Q: The target is an FG-GAP repeat protein from Cytophagales, possibly a single domain of it: MKFHFHFIYFLFLIFLLSNCQNKEKDTFYTTLKDKQEIGIRLIKKKSKKHKHNFVIQTFLKKDTSIILDEWKLPYDIYNFDVADADNDGQDDIWVGVIKETRFDKHMKKRLFLFKIIEGKIRPLWLGSRLSKPLVNFLPAYLIDSLDKTNKKCIIKTIEQEKNGTFLVANYRWKRFGVEFINYEIRETDSLTASKLLIGKP

The starting binder is an antibody Fv, numbered sequentially along each chain: VH: QVQLQESGPGLVAPSQSLSITCTVSGFFNSNIIINWVRQPPGKGLEWLGMIDSEGDKIYNSALKSRLSISKDNSKSQVFLKMNSLHTDDTARYYCAREQLLSLAYWGQGTTVTVSS VL: DIVLTQSPASLSASVGETVTITCRASGNIDDVLAWYQQKQGKSPQLLVYYAKFLQDGVPSRFSGSGSGTQYSLKINSLQPDDFGSYYCQHGDDSSATFGGGTKLEIK

This is the structural model for those sequences.
């Protein structure tokens, strides 16, 4: 059946393109306040005790065998990024985790934020849900129109509406957690939300 | 500077209800997480429940049927209500702000005595 | 439901000594453990969060350690102001529980 073959081939091509576009970085580099250059990497370790056993490592850029610190993440990981979440001049670690809650056996997506202090990993935000069920996030920037070097990192999210449609929301860090700024769009489809998340209007 | 202040009834009769207000000063936003803890005289700390950043509430399972937590973001206030009081509910009641899964800031507490 | 068992229930020590208080969890808590100090007649104060990080303003003579189900609070060079009760606490996004407490008395 020619129509069934072409349909399956078309779906396979879409799947391949989606997988290539969803490839995520597992290693980042940053400079500490003391000018030390370090790497930050996410490593999946095998464990018979856990279905998922990830570790965040900080390490010296000049010698990647020198581990500065580790943080264990016994969760499934759906996102990993590095950006200055609290705008203090030092890059932070952004981790998307999937964890079960004791009230609801369904796995929930969360955003974890970690600070890097003298190469050591320290929790910044191990927060619960934001506004609606989280789907994904990325760092984004508000850029001062009068001074392009003056930019502020914000948290941009895709979240799911009760009716199954999607929204895009913006949050900023404030002293004790993330603060809602606005919705960029509500009640939209997954493709439109994904384009807005990566910053393509 | 974060400060929390509990305000409660002091003395309450058994079988009645208590209501305690936690007023947060300094920095209050919609993602504040408040826990309630009590301490009977001469005894340890007992967690009562919490209200999270989205307004979801979680209660100590042993007390769940008698507890209610709510908040009013516009007034920077969080409320604890406990029904059907017993003399065993005599305690100092605290509100505490959660940060990084720990209770980083505590109010001074308010004593509630349940007696005839 | 996680149960925290603190030991010892009470402890006497002299100024200048080093003491260790332990907290055992009934199951793995993945370092999500806090330590509090409560002086007589005062509110509890956070000392240590996430097993090992000092809260701002806490002296460096305090330290937390442990993993899995076994955790400890260590106080080096005990000061007169350190006496009082100490509590461990586990909390996640769905519950919190406290240990039974340790009363530290200075000889």
């Amino acid at each position: 059946m020619k129509f069934h073959f072409h349909f399956i081939y078309f779906l396979f091509l879409i799947f391949l393109l989606s997988n290539c576009q969803n490839k995520e970085k597992d290693t980042f580099y940053t400079t500490l306040k003391d000018k030390q250059e370090i790497g930050i990497r996410l490593i999946k370790k095998k464990s018979k005790k856990h279905k998922h056993n990830f570790v965040i490592q900080t390490f010296l850029k000049k010698d990647t065998s020198i581990i500065l610190d580790e943080w264990k993440l016994p969760y499934d990981i759906y996102n990993f990024d590095v950006a200055d979440a609290d705008n203090d001049g030092q890059d932070d670690i952004w981790v998307g985790v999937i964890k079960e809650t004791r009230f609801d056996k369904h796995m929930k997506k969360r955003l974890f934020l970690f600070k890097i202090i003298e190469g050591k990993i320290r929790p910044l935000w191990l927060g619960s849900r934001l506004s609606k069920p989280l789907v994904n996030f990325l760092p984004a920037y508000l850029i001062d129109s009068l001074d392009k070097t003056n930019k502020k990192c914000i948290i941009k999210t895709i979240e799911q509406e009760k009716n199954g449609t999607f929204l895009v929301a913006n949050y900023r860090w404030k002293r004790f957690g993330v603060e809602f700024i606005n919705y960029e769009i509500r009640e939209t489809d997954s493709l439109t939300a994904s384009k807005l998340l990566i910053g393509k209007p | 500077q974060v400060q929390l202040q509990e305000s409660g009834p002091g003395l309450v009769a058994p079988s009645q209800s208590l209501s305690i207000t936690c007023t947060v000063s300094g920095f209050f936003n919609s993602n504040i997480i408040i826990n309630w803890v009590r301490q009977p005289p001469g005894k340890g700390l007992e967690w009562l429940g919490m209200i999270d950043s989205e307004g979801d509430k979680i209660y100590n399972s042993a007390l769940k049927s008698r507890l209610s937590i709510s908040k009013d973001n516009s007034k920077s206030q969080v409320f604890l209500k406990m029904n059907s009081l017993h003399t065993d509910d005599t305690a100092r009641y605290y509100c505490a702000r959660e940060q990084l899964l720990s209770l980083a800031y505590w109010g001074q507490g308010t004593t509630v005595t349940v007696s005839s | 439901d996680i149960v925290l068992t603190q030991s010892p229930a009470s402890l006497s020590a002299s100024v200048g000594e080093t003491v260790t208080i332990t907290c055992r969890a009934s199951g793995n808590i993945d370092d999500v453990l806090a330590w509090y100090q409560q002086k007589q007649g005062k509110s509890p104060q956070l000392l240590v969060y996430y097993a090992k990080f000092l809260q701002d303003g806490v002296p460096s003579r305090f330290s937390g350690s442990g993993s899995g189900t076994q955790y400890s609070l260590k106080i080096n060079s005990l000061q007169p102001d350190d006496f009082g009760s100490y509590y461990c606490q586990h909390g996640d996004d769905s519950s919190a529980t406290f240990g039974g407490g340790t009363k530290l008395e200075i000889k």

How does it sit?

A: All structures and outcomes here are computed predictions, with no lab measurement behind them. Heavy V2, F27, R97 and Y105 gather around target F176. Heavy L100 lies along target P123, L124 and W125, and light Y50 and F53 meet target W71. Heavy D56 forms a salt bridge with target R129, and light D93 with target R110.

Q: Take heavy N31->T + heavy E54->L. N31 hydrogen-bonds to the backbone of target V178, while E54 rests against target R129 and bonds to the S131 backbone. Would this variant improve on the start?

A: Yes, an improvement is predicted, and it becomes the working design. T31 keeps the hydrogen bond and also nestles against V178, while L54 lies against R129 and S131. Added nonpolar contact may help, though neither substitution can be credited alone.

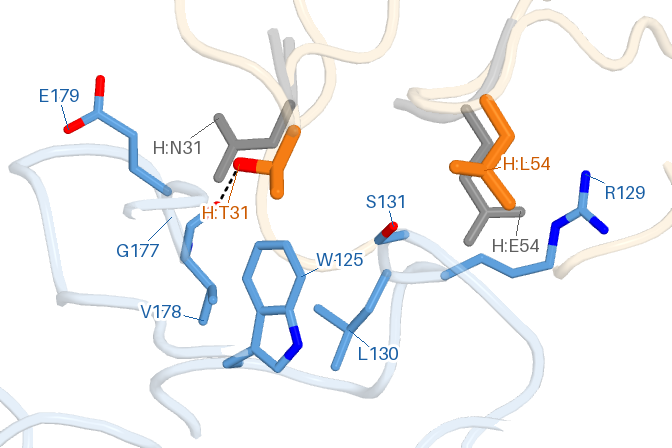
Heavy N31->T + heavy E54->L near target V178, R129 and S131, with old side chains gray, new ones orange and target residues blue. These views use one predicted model apiece and draw its polar contacts as dashes; the discussion ignores those that don't recur across predictions.

Q: Heavy S53 grazes target R129, and heavy I58 leans on target R102 and F103. Does heavy S53->D + heavy I58->L disrupt association?

A: Yes, predicted association is severely disrupted. The variant has no reliable placement, so no contacts explain why, and it is dropped.

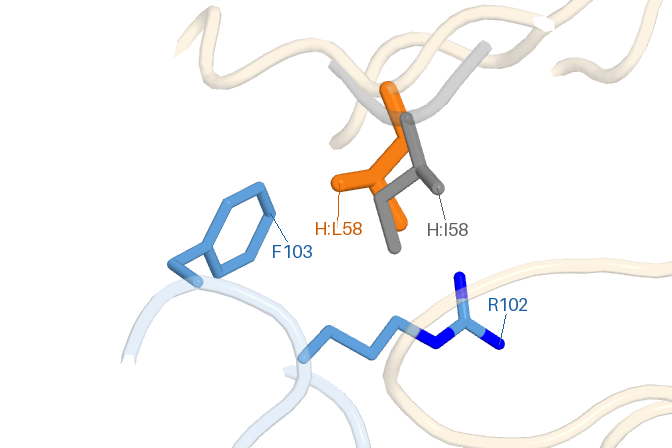
Heavy I58->L beside target R102 and F103.

Q: Say we engineer in heavy L54->M + heavy Q99->F. L54 touches target R129 and S131, and Q99 touches target F176. Gain, loss or no real change?

A: A large predicted loss. F99 still meets F176, but M54 keeps only R129, and heavy D56 no longer rests against that arginine. Flexible methionine may fit less snugly, or the bulky ring may shift the loops.

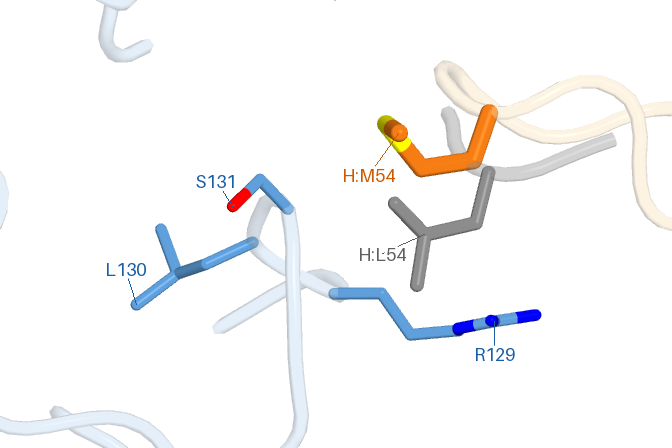
Heavy L54->M beside target R129, L130 and S131.

Q: Heavy S53 brushes target R129, and light D93 pairs with target R110. Would heavy S53->T + light D93->G improve on the working design?

A: No, a major setback is predicted, with no dependable pose. Glycine cannot form the salt bridge and loosens the backbone, but the cause is unresolved.

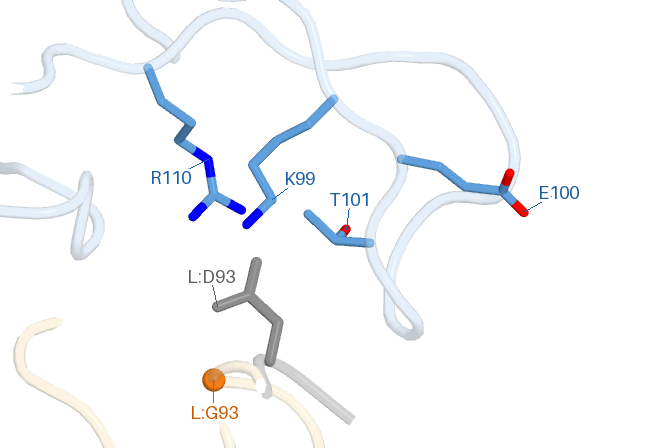
Light D93->G near target T101 and R110, with the variant laid onto the earlier design's pose.

Q: Heavy S30 hydrogen-bonds to the backbone of target F180. Heavy D56 touches target F103 and forms its salt bridge with R129. Does heavy S30->E + heavy D56->Q disrupt association?

A: Yes, badly, in the prediction, which cannot place the binder with confidence. The variant removes a charge pair and may put an acid near target E179. Either could contribute.

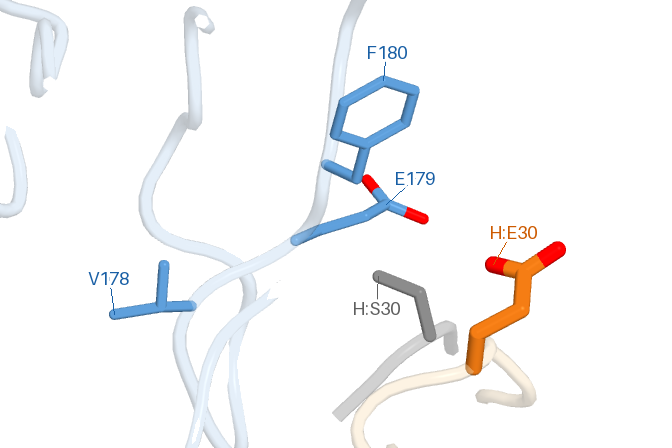
Heavy S30->E near target V178, E179 and F180, with the variant laid onto the earlier design's pose.

Q: Suppose we make heavy N29->H + heavy T31->N. N29 rests against target E179, and T31 touches V178 and bonds to its backbone. What happens to binding?

A: A large loss is predicted, and the pose is uncertain. The starting design accommodates N31, which casts some suspicion on histidine, though the two are not separated.

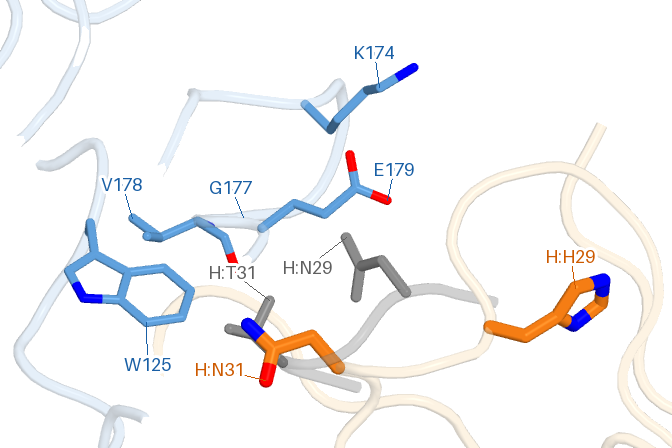
Heavy N29->H + heavy T31->N near target V178 and E179, with the variant laid onto the earlier design's pose.

Q: Heavy Y105 lies against target F176, and light Y49 hydrogen-bonds to target R122. Would heavy Y105->D + light Y49->A be an improvement?

A: No, it is a severe predicted setback, without a trustworthy pose. Aspartate is probably a poor neighbor for a phenyl ring, and alanine cannot supply the hydrogen bond. The working design still carries just heavy T31 and L54 as changes.

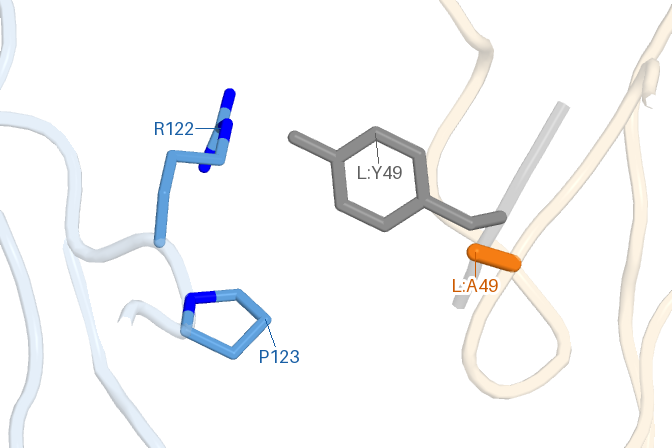
Light Y49->A beside target R122 and P123.

Q: Heavy R97 touches target F176, and light S94 now only skims target R102. Does heavy R97->L + light S94->G disrupt association?

A: No, predicted association is promoted, and both substitutions join the working design. L97 stays against F176, and G94 lightly touches target R102 and K105. Heavy T31 gains contact with target E179, while the backbone bonds to V178 and F180 disappear. Leucine may suit the ring without burying a charge, or glycine may relax its loop.

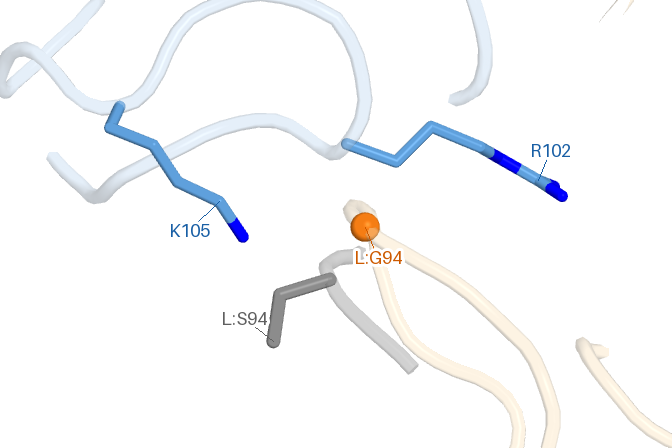
Light S94->G near target R102 and K105.

Q: Light F53 touches target W71, R122 and P123. Light D93 sits against target T101 and R102, bonds to their backbones and pairs with R110. Gain, loss or no real change from light F53->L + light D93->E?

A: A predicted gain, and both are carried forward. L53 keeps the same neighbors, so a ring seems unnecessary there. E93 holds R110 and hydrogen-bonds to T101 but leaves R102, which also loses a salt bridge with heavy E98. These contacts don't clearly explain the gain.

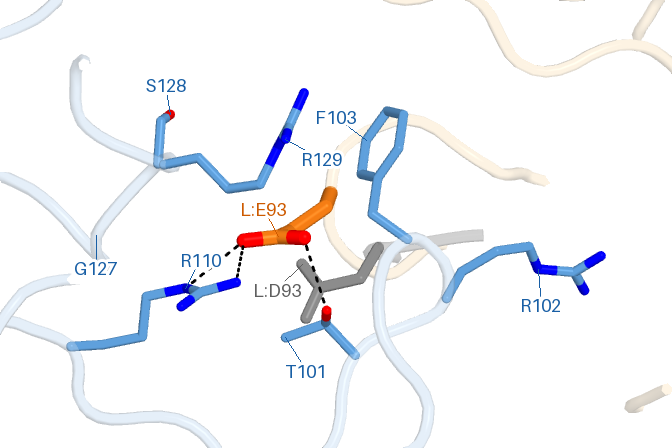
Light D93->E near target T101, R102 and R110.

Q: Heavy T31 now spans target G177, V178 and E179, and heavy D56 pairs with target R129. Would heavy T31->S + heavy D56->M improve things?

A: No, a setback is predicted. S31 reaches only G177, and M56 just grazes R129. Reduced coverage of the strand, the missing salt bridge, or both may be responsible.

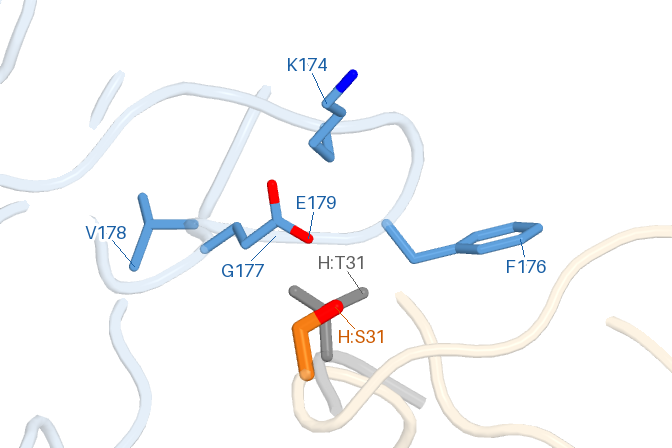
Heavy T31->S beside target G177, V178 and E179.

Q: From those same contacts, does heavy T31->Q + heavy D56->S disrupt association?

A: No, predicted association is essentially unaffected, so the working design stays. Q31 touches target G177 and V178, and S56 hydrogen-bonds to R129, although heavy N29 loses its bond to target E179. The salt bridge from heavy 56 appears replaceable here.

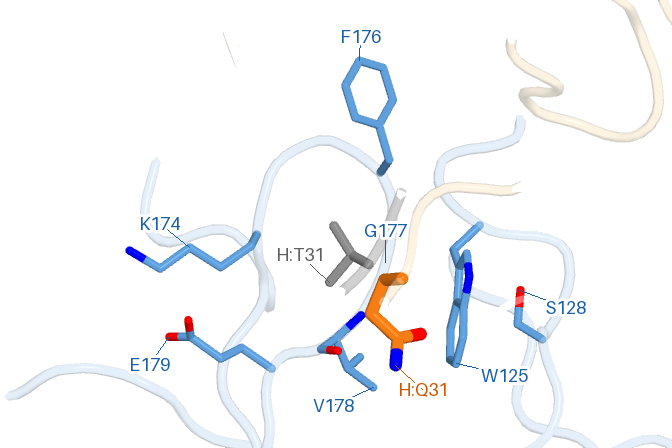
Heavy T31->Q beside target G177, V178 and E179.

Q: Say we introduce heavy S53->T + heavy L100->V. S53 brushes target R129, and L100 covers target P123, L124 and W125. How does binding respond?

A: No real change is predicted, and neither is kept. T53 remains marginal, the shorter V100 gives up W125, and light Y49 picks up P123, perhaps compensating. T53 is tolerated here, which hints that light G93 caused the earlier loss, though the background has changed.

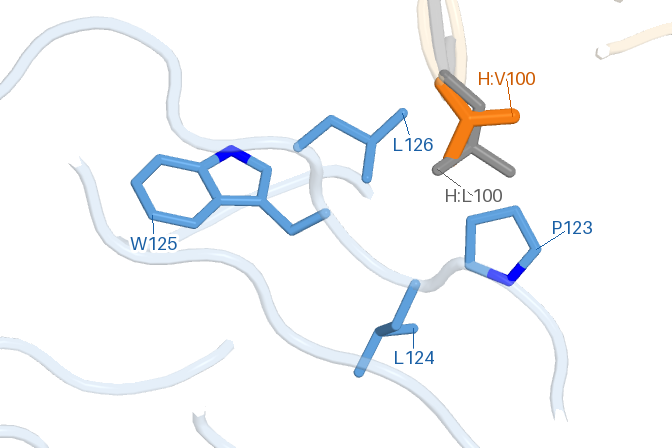
Heavy L100->V along target P123, L124 and W125.

Q: Heavy I32 touches target F176, and heavy I33 skims target S128. Would heavy I32->Y + heavy I33->N make a better binder?

A: No, the prediction is a setback. Neither new residue holds a consistent target contact. Heavy N29 also loses target E179, and heavy T31 loses G177. The isoleucines may help shape this loop.

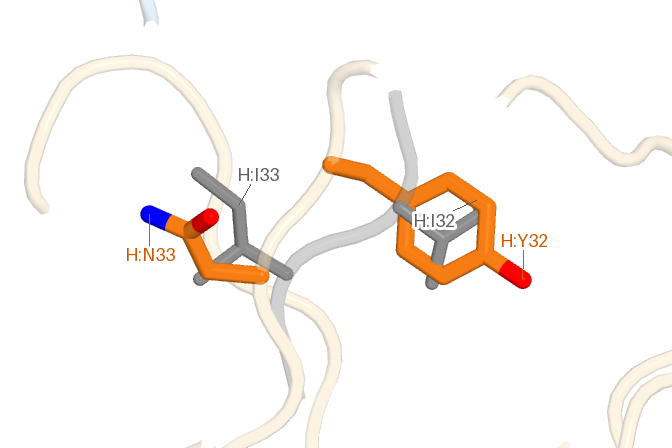
Heavy I32->Y + heavy I33->N, with the old binder laid onto the new pose and no target residue close enough to draw.

Q: Heavy F27 lies against target R175 and F176, and light Y50 against target W71 and L126. Does heavy F27->L + light Y50->W disrupt association?

A: Yes, it is predicted to. W50 keeps its neighbors and adds target P123, but L27 falls away from the target, and heavy N29 and T31 both lose E179. Losing the ring at heavy 27 is the likelier cause, though it is not isolated.

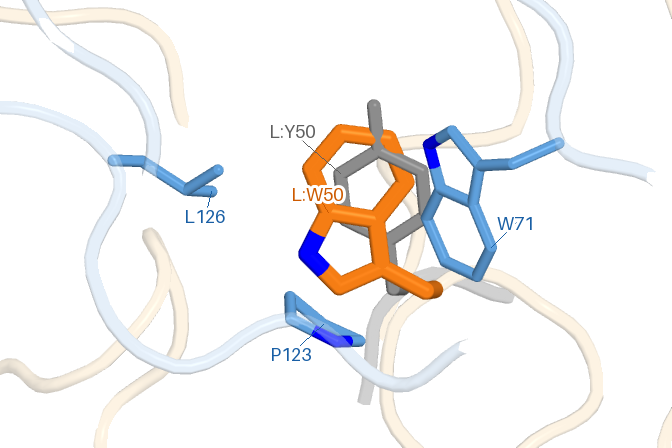
Light Y50->W beside target W71, P123 and L126.

Q: Consider heavy I33->L + heavy D56->T, where I33 brushes target S128 and D56 pairs with target R129. Gain, loss or neither?

A: Neither, by the prediction, so the working design stands. L33 has no persistent target contact and T56 only grazes R129, again suggesting that this salt bridge is dispensable.

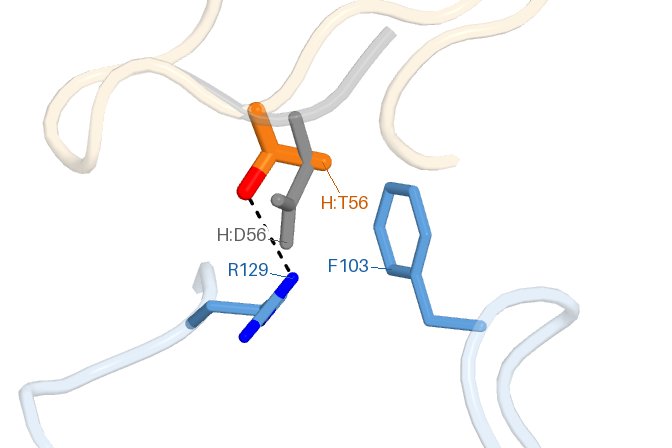
Heavy D56->T near target F103 and R129.

Q: Heavy T31 covers target G177 to E179, while light E93 bonds to target T101 and pairs with R110. Would heavy T31->Q + light E93->K be an improvement?

A: No, it is predicted to be a lateral change. Q31 keeps only V178, heavy N29 loses its bond to E179, and K93 makes no lasting target contact. Heavy E98 regains its salt bridge with target R102, which may offset the losses.

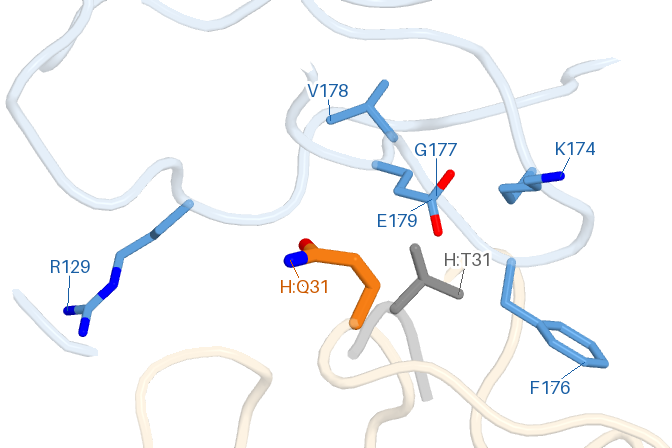
Heavy T31->Q near target G177, V178 and E179.

Q: Which design comes out best overall?

A: The one with heavy N31->T + heavy E54->L + heavy R97->L + light F53->L + light D93->E + light S94->G. It has a confident modelled interface and is predicted to bind far better than the start.

Its sequence is: VH: QVQLQESGPGLVAPSQSLSITCTVSGFFNSTIIINWVRQPPGKGLEWLGMIDSLGDKIYNSALKSRLSISKDNSKSQVFLKMNSLHTDDTARYYCALEQLLSLAYWGQGTTVTVSS VL: DIVLTQSPASLSASVGETVTITCRASGNIDDVLAWYQQKQGKSPQLLVYYAKLLQDGVPSRFSGSGSGTQYSLKINSLQPDDFGSYYCQHGDEGSATFGGGTKLEIK

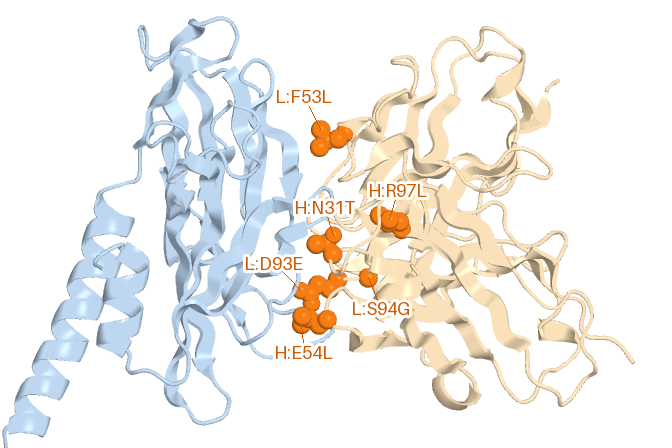
The whole final complex, with the target pale blue, the binder pale orange and side chains that differ from the start as orange spheres.

Q: What does this target want from a binder?

A: The predictions favor a largely nonpolar cradle for target F176, with rings at heavy 27 and 105 and aliphatic side chains at heavy 2, 32 and 97. Along target G177 to E179 they favor heavy N29 and T31, with glutamine tolerated at 31. Target W71 and the stretch from R122 to L126 suit hydrophobic partners: light Y50 and L53, heavy L101, and leucine or valine at heavy 100. Heavy L54 suits target R129 to S131.

Acids face the target's basic residues, but the salt bridges from heavy 56 and light 93 look negotiable in the final design. Heavy 56 accepts small polar side chains, whereas variants with longer glutamine or methionine fare worse.

The predictions also caution against removing the rings or adding an acid around F176, enlarging heavy 29, 30 or 99, and replacing heavy I32 and I33 with more polar residues. Every variant pairs substitutions, so each single-position preference remains an inference.